Substitutions in a minibinder against an Actinomycetota pyridoxamine 5'-phosphate oxidase N-terminal domain-containing protein

The starting design was a 77-residue helical minibinder that lay against the target mainly through its second helix. The target was a pyridoxamine 5'-phosphate oxidase N-terminal domain-containing protein from Actinomycetota. All structures and binding effects here came from computation, and none was measured.

Target sequence: MTTASFADVRDEFLRLTTEIVWSTVATVDRLGRPRTRVLHPIWEIVEDLPVGWVLTTKTPVKAAHLAANPHVSCAYWSPAHDTVFAECRASWVEDLPTKQRVWELFRSAPPPLGYDPGESLRTTPDDPTLVLLRLDPWRVGVRTFDDLAARRPGRVWRSPRS

Starting design: NRREWLERLLDRVEDAIDDVEREDDSSSSSHHHLRQLRYEVLQDLYEALEDAVEDGNYDEEKISQLLDGVYTLNPDN

Folding the sequences together gives this model.
């Protein structure tokens, strides 16, 4: 793996997460044991840094894990042998204005990433059972099939720590 | 009896998971996002109930609230 700035991985990170769509997301229990599920993040760039959003519910295992340990790992893999990971701090976001903005992100994105959450989930943005999981990556990595075939290392960005 | 009640809830959640898995053949492309959300919710609830049975740590009000949340996300159930 070769260290890179986020600008150096940004376009491939956004392209690959947009093409693969579904991510295996790991949370950890109080004993440090991981559990995974498949979630559907959408990623945007805010002040030159990545932010991910998942439209989901506060189900009890996810909620208990995140309350005790907010760190998650998101993994993407495709049959073309492209891989992406995002290691994130996760937080719940429940306010209606942010839910409405993220709702529009999903609706405006091209398929298969984008969809209309109102039609697909049969609800509205003010549904109190639907909340956002915000993902703030501190480490992002990409390795494409072209990298693999050319024997190039993957590229990794780490957030600077002050 | 609380244990029996929890075990009956586990059976009902497991049946609901099986029902979601069978829906795929009728209209798979138009319902992918709803199906995946329902599946993730039901699996998380199953795991929580399983842990409660194993630990003996029952919170009936919390479990009931979560089951109500499942029915809200699955209006066809």
């Amino acid at each position: 793996m070769t260290t890179a700035s986020f600008a150096d991985v940004r376009d491939e990170f956004l392209r690959l997460t947009t093409e693969i769509v579904w991510s295996t997301v790991a949370t950890v229990d109080r004993l440090g044991r991981p559990r995974t599920r498949v979630l559907h993040p959408i990623w945007e760039i805010v002040e030159d840094l990545p932010v991910g959003w998942v439209l989901t519910t506060k189900t009890p295992v996810k909620a208990a894990h995140l309350a005790a340990n907010p760190h998650v790992s998101c993994a993407y893999w495709s049959p073309a042998h492209d891989t992406v990971f995002a290691e994130c701090r996760a937080s719940w976001v429940e306010d209606l204005p942010t839910k409405q903005r993220v709702w529009e992100l999903f609706r405006s994105a091209p398929p298969p990433l984008g969809y209309d959450p109102g039609e697909s989930l049969r609800t509205t943005p003010d549904d109190p059972t639907l909340v956002l999981l915000r993902l703030d990556p501190w480490r992002v990595g990409v390795r494409t099939f072209d990298d693999l075939a050319a024997r190039r290392p993957g590229r990794v960005w780490r957030s600077p720590r002050s | 009896n609380r244990r029996e009640w929890l075990e009956r809830l586990l059976d009902r959640v497991e049946d609901a998971i099986d029902d979601v898995e069978r829906e795929d053949d009728s209209s798979s492309s138009s319902h992918h996002h709803l199906r995946q959300l329902r599946y993730e919710v039901l699996q998380d609830l199953y795991e929580a109930l399983e842990d409660a049975v194993e630990d003996g740590n029952y919170d009936e009000e919390k479990i009931s609230q979560l089951l109500d949340g499942v029915y809200t996300l699955n209006p066809d159930n």

At one end of that helix, binder H33, L34, Q36 and L37 met a patch formed by target W22, H40, Y115 and L121. Further along, binder E40, E47 and D51 formed salt bridges with target K62 and R35, while D44 hydrogen-bonded to target T59. Binder L66, on the third helix, rested against target P60. Each variant was built on the best design so far, the incumbent, and compared with it.

E40D+V41I+E47D altered binder residues that touched target R37, L39 and K62 (E40), T57 and T59 (V41), and R35 (E47). Scored against the incumbent, its predicted binding was worse, and no reliable pose emerged. Shorter acids may have struggled to reach their partners in this setting, but the isoleucine could equally have been responsible.

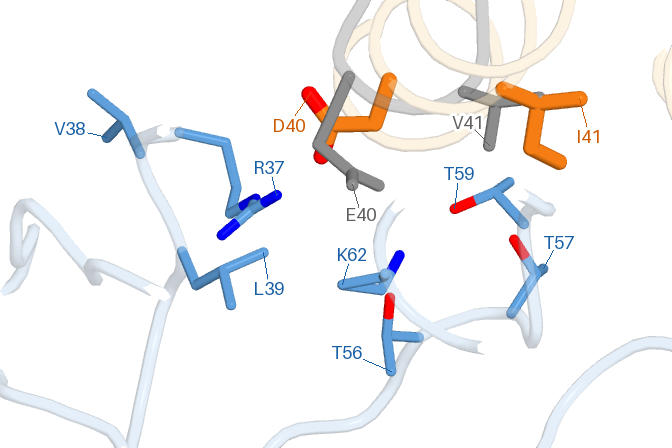
E40D and V41I laid onto the incumbent's pose near target R37, L39, T57, T59 and K62, with old side chains gray, new ones orange and target residues blue. Here and below, any dashes link polar atoms that lie close in one sampled model; only those that persist from model to model count as bonds in the text.

D15A replaced a first-helix aspartate that had no lasting contact with the target. The variant was predicted to bind better and became the incumbent. Alanine made no steady contact either, so the interface offered no explanation, although its preference for helices may have steadied the binder.

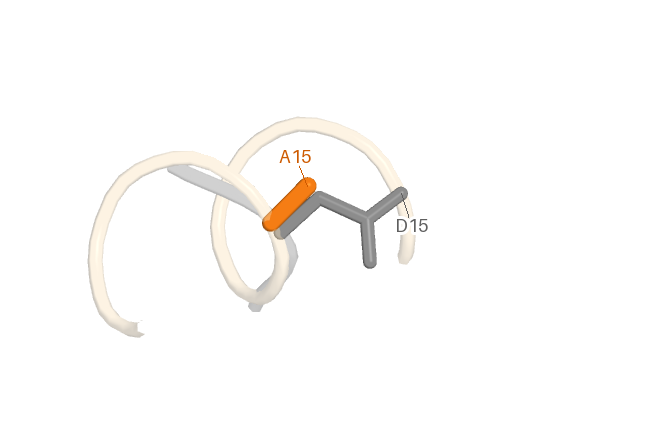
D15A, with no target residue near enough to be drawn.

In Q36M+T72R+L73Y, the original glutamine touched target W22, the threonine had no steady partner, and the leucine grazed target T57 and L121. With these applied, binding was presumably enhanced, and all three were kept. The pose shifted: M36 lay against target W22 and V38, R72 met T129, and Y73 rested on T57 while hydrogen-bonding to T129. Binder E40 gained a hydrogen bond to target T56 and D44 a salt bridge to K62, though some other packing was lost. Wider coverage probably helped, but no single substitution could be credited.

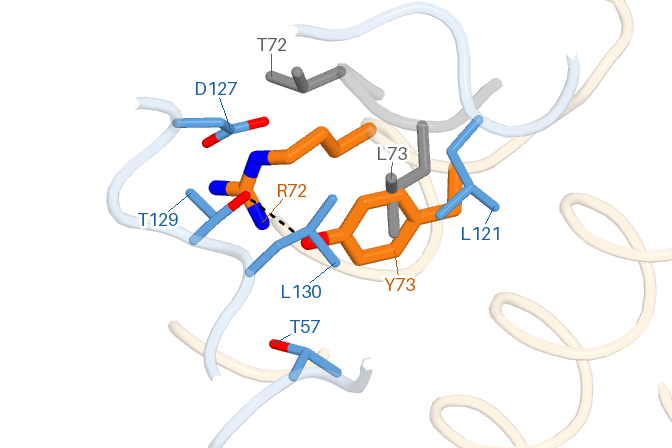
L73Y and T72R beside target T57, L121 and T129.

N57H changed a binder loop residue with no steady target contact. It was classified as affinity-reducing in the prediction. Histidine found no partner either, leaving the loss unexplained by contacts.

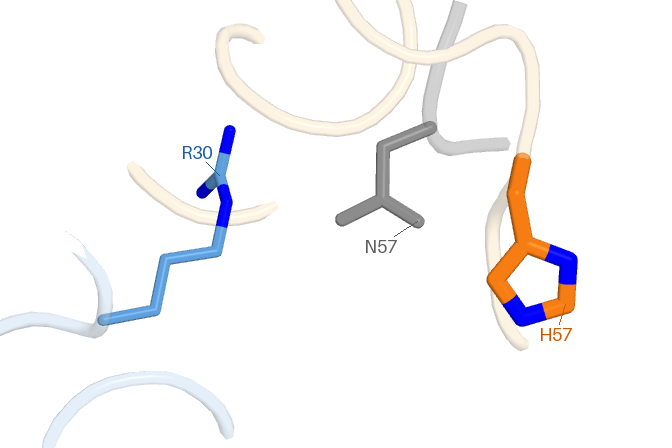
N57H near target R30.

E47Q+K62R changed binder E47, which paired with target R35 and hydrogen-bonded to H65 but sat near the like-charged D29, and binder K62, which touched target P60. Its computed binding was judged about equivalent, so the incumbent stayed. Q47 still touched target R35 and hydrogen-bonded to the T36 backbone, while R62 remained against P60. Relief of repulsion may have offset the lost salt bridge, and binder D51 also paired with target R35.

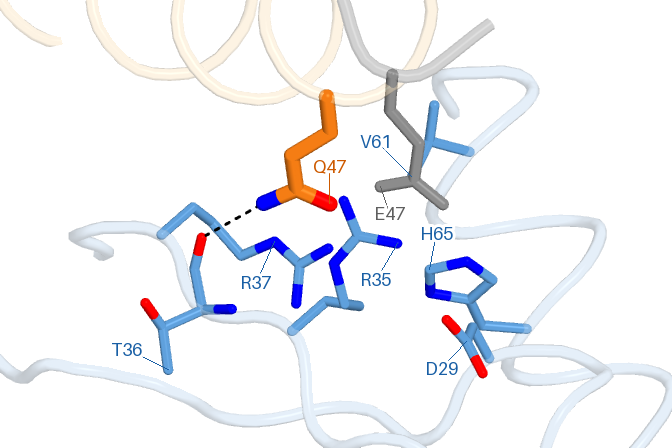
E47Q among target D29, R35, T36 and H65.

E40R+E47Q combined the same glutamine with a charge reversal at binder E40, which engaged target L39, T56 and K62. The variant was predicted to bind far worse and had no dependable pose. Since E47Q had been tolerated alongside K62R, suspicion fell on the arginine, which would bring positive charge close to target K62 and R37.

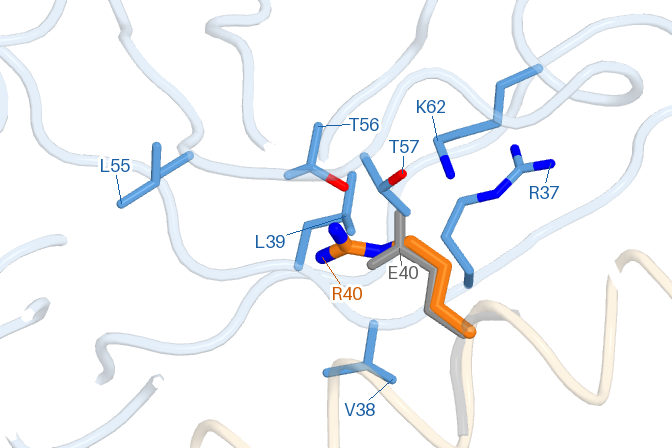
E40R laid onto the incumbent's pose near target R37, L39, T56 and K62.

S30V replaced a binder loop serine that only brushed target S120. With it applied, binding was expected to be reduced. Valine sat more firmly against S120, but binder E40 lost its hydrogen bond to target T56 and D44 its salt bridge to K62. In this background, those losses may have outweighed the added packing.

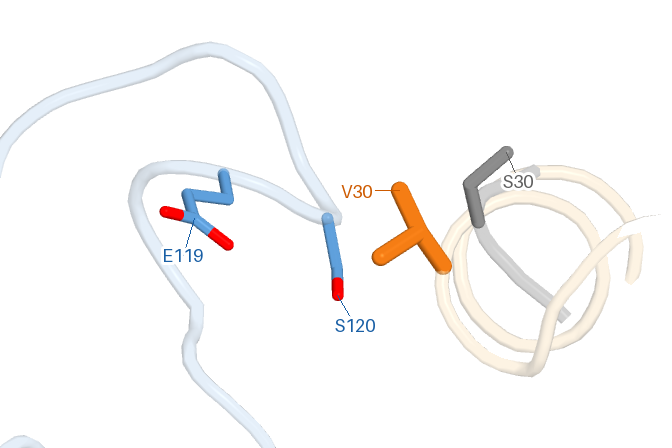
S30V beside target E119 and S120.

H32F+D55E changed a histidine lying against target W22 and an aspartate paired with target R30. The prediction classed it as affinity-enhancing, and it became the incumbent. F32 kept the W22 contact, while E55 reached both target R30 and R33. A less polar ring plausibly suited the tryptophan, and a longer acid the arginines, but their contributions were not separated.

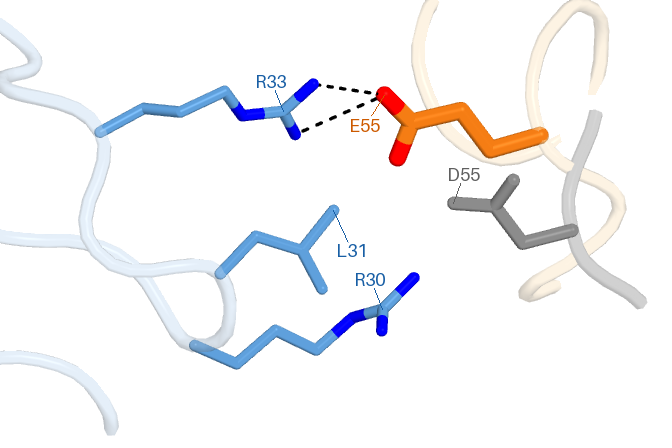
D55E near target R30, L31 and R33.

L6A+S30V+N57H involved binder L6, which had no steady target contact, S30, which skimmed target E119 and S120, and N57, which by now touched target R30. Its modelled binding was judged worse. The pose moved, V30 only grazed S120, and H57 left R30. Binder L34 lost target R122, and the D44 and E55 salt bridges to target K62 and R33 disappeared. The cost could not be assigned to one substitution.

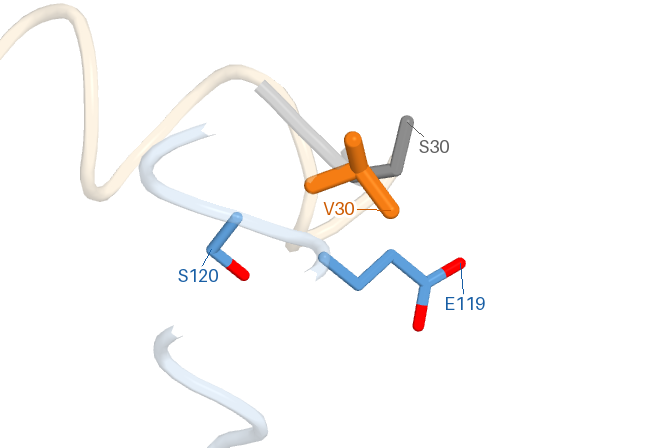
S30V with target E119 and S120.

N57H alone was then applied to this incumbent, whose asparagine lay against target R30. The variant was predicted to bind worse. Histidine made no steady contact, and in the shifted pose binder H31 and L34 lost target R122. Because N57H had also hurt when there was no contact to lose, an effect on the binder's loop shape seemed the more consistent explanation.

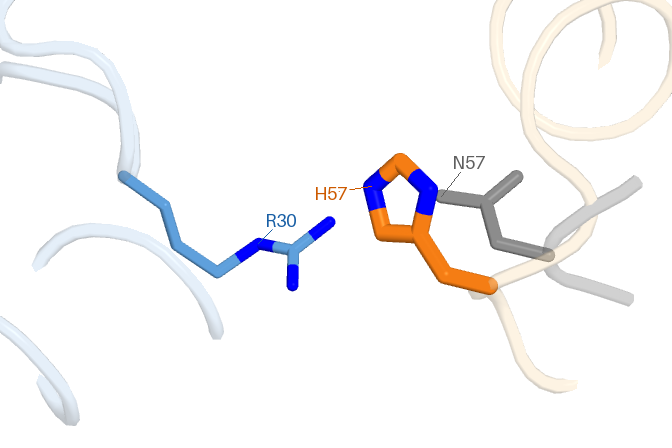
N57H near target R30, with the old binder laid onto the new pose.

S30V+H33P+E40D changed the serine bordering target E119 and S120, the histidine against W22 and Y115, and the glutamate engaging L39, T56 and K62. With these applied, binding was presumably enhanced, and all were carried forward. V30 met target E119 and made a backbone hydrogen bond to S120, P33 nestled against Y115 and S120, and D40 kept its T56 and K62 bonds while touching R37. Binder E55 lost its salt bridges as D51 moved from target R35 to R30. Both S30V and E40D had appeared in losing variants, so context evidently mattered. Proline, often tolerated in a helix's first turn, may have positioned the preceding loop, but it was never tested alone.

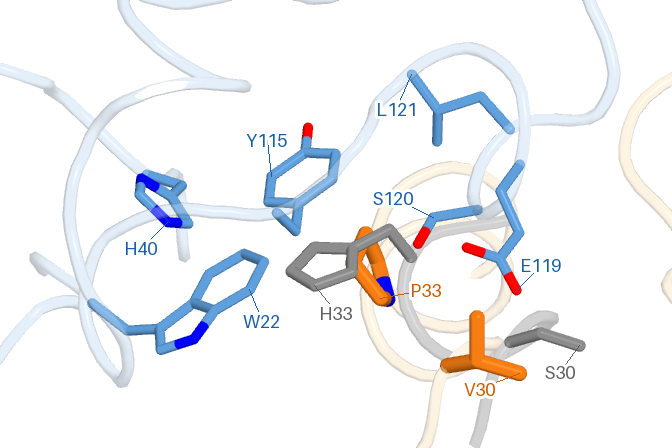
H33P and S30V near target W22, Y115, E119 and S120.

L34G+Q65E replaced a leucine seated against target L121 and R122 and a glutamine touching target P60. It was classified as strongly affinity-reducing in the prediction, with no credible pose. Glycine removed a hydrophobic side chain and glutamate put charge beside a nonpolar ring, so either could have contributed.

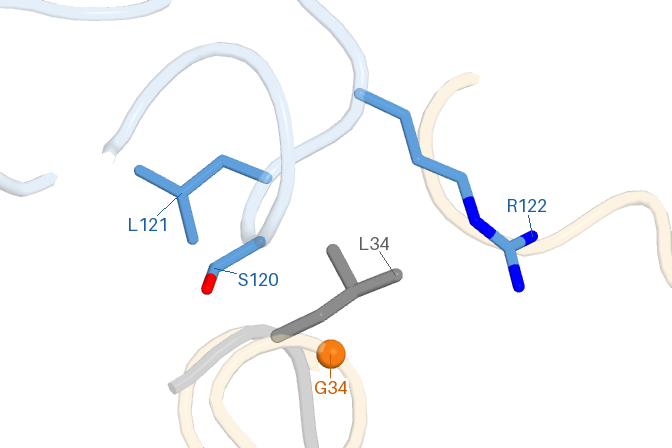
L34G laid onto the incumbent's pose beside target S120, L121 and R122.

F32L+L37Y changed the binder's ring against target W22 and its leucine against target T56 and T57. Its computed binding was judged far worse. L32 still touched W22, and Y37 contacted target T56, L121 and L130 and hydrogen-bonded to T57. However, binder R72 and Y73 both lost target T129, and D51 lost R30. The bulky tyrosine may have displaced the third helix, though losing the aromatic ring at binder position 32 could also have mattered.

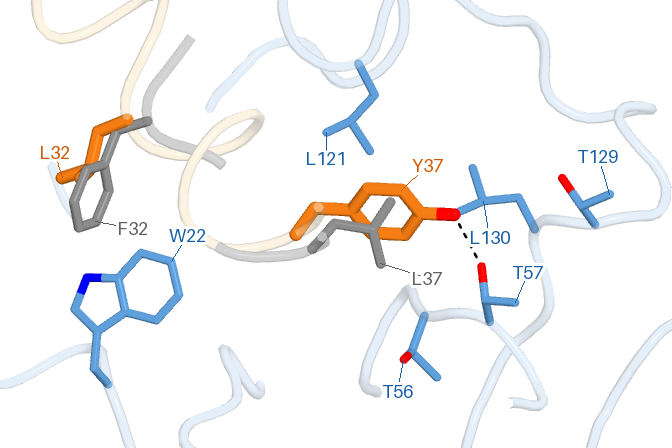
L37Y and F32L among target W22, T56, T57, L121, T129 and L130.

L34G+N57H changed the leucine against target L121 and R122 together with the asparagine, now only just touching target R30. The variant was predicted to bind far worse, and its placement was uncertain. N57H alone had been less damaging in earlier backgrounds, which pointed toward the glycine.

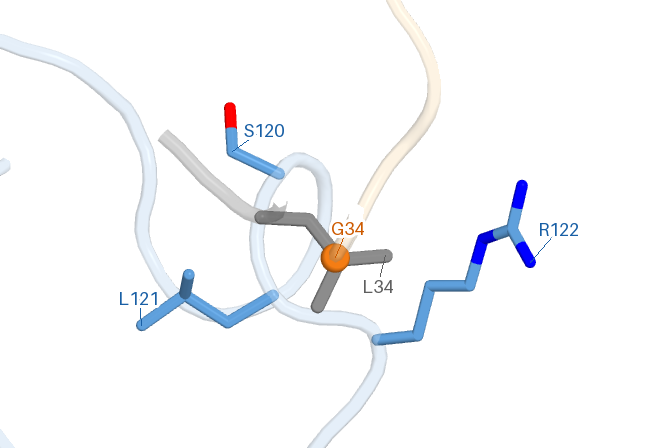
L34G overlaid on the incumbent's pose near target L121 and R122.

L34G by itself removed the side chain that met target L121 and R122. Binding was expected to be greatly reduced, and again no trustworthy pose formed. This substitution was therefore enough to account for both earlier losses that included it. Glycine probably sacrificed hydrophobic contact and loosened the helix as well.

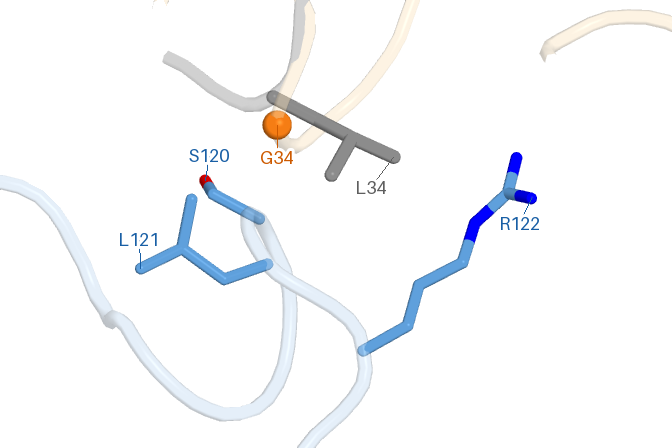
L34G alone, placed on the incumbent's pose by target S120, L121 and R122.

D40R+D44Y+P75Q replaced the acids that shared target K62 and hydrogen-bonded to T56 and T59, plus a proline whose backbone bonded to target R122. The prediction classed it as strongly affinity-reducing, without a settled pose. Removing both partners of the lysine was a likely cause, consistent with the E40R variant, although no substitution was isolated.

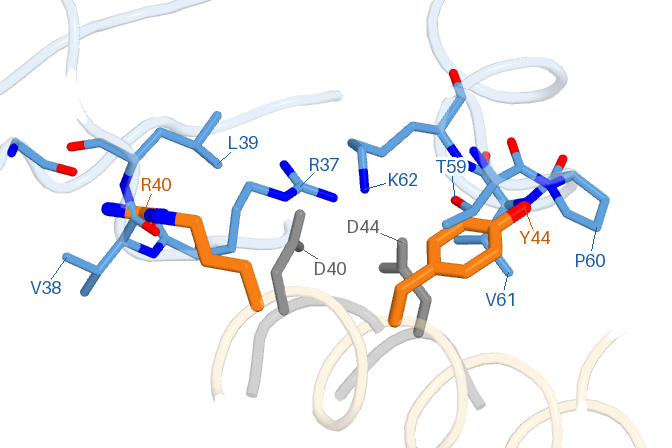
D44Y and D40R laid onto the incumbent's pose near target R37, T56, T59, V61 and K62.

The best design overall carried D15A+S30V+H32F+H33P+Q36M+E40D+D55E+T72R+L73Y. It was predicted to bind far better than the start, with a confidently modelled interface.

Final design: NRREWLERLLDRVEAAIDDVEREDDSSSSVHFPLRMLRYDVLQDLYEALEDAVEEGNYDEEKISQLLDGVYRYNPDN

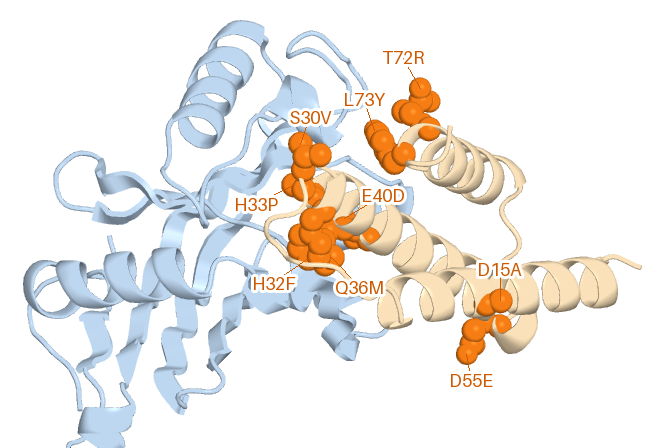
The final complex, with the target pale blue, the binder pale orange and side chains that differ from the start as orange spheres.

For this target, the predictions favored a helix with a nonpolar end and an acidic stretch. The clearest case was leucine at binder position 34, against target L121 and R122. Around it, binder F32 and M36 covered target W22, P33 met Y115, and L37 fitted against T56 and T57. Acids at binder positions 40 and 44 served target K62, T56 and T59, and further acids at 50 and 51 met target R35 and R30, while position 47 appeared to tolerate a neutral amide. On the third helix, binder L66 covered target P60, and R72 and Y73 reached T129. The predictions disfavored glycine at binder position 34, histidine at 57, variants with arginine at 40, and tyrosine at 37 combined with leucine at 32. They favored valine at 30 and aspartate at 40 only when these came together with proline at 33.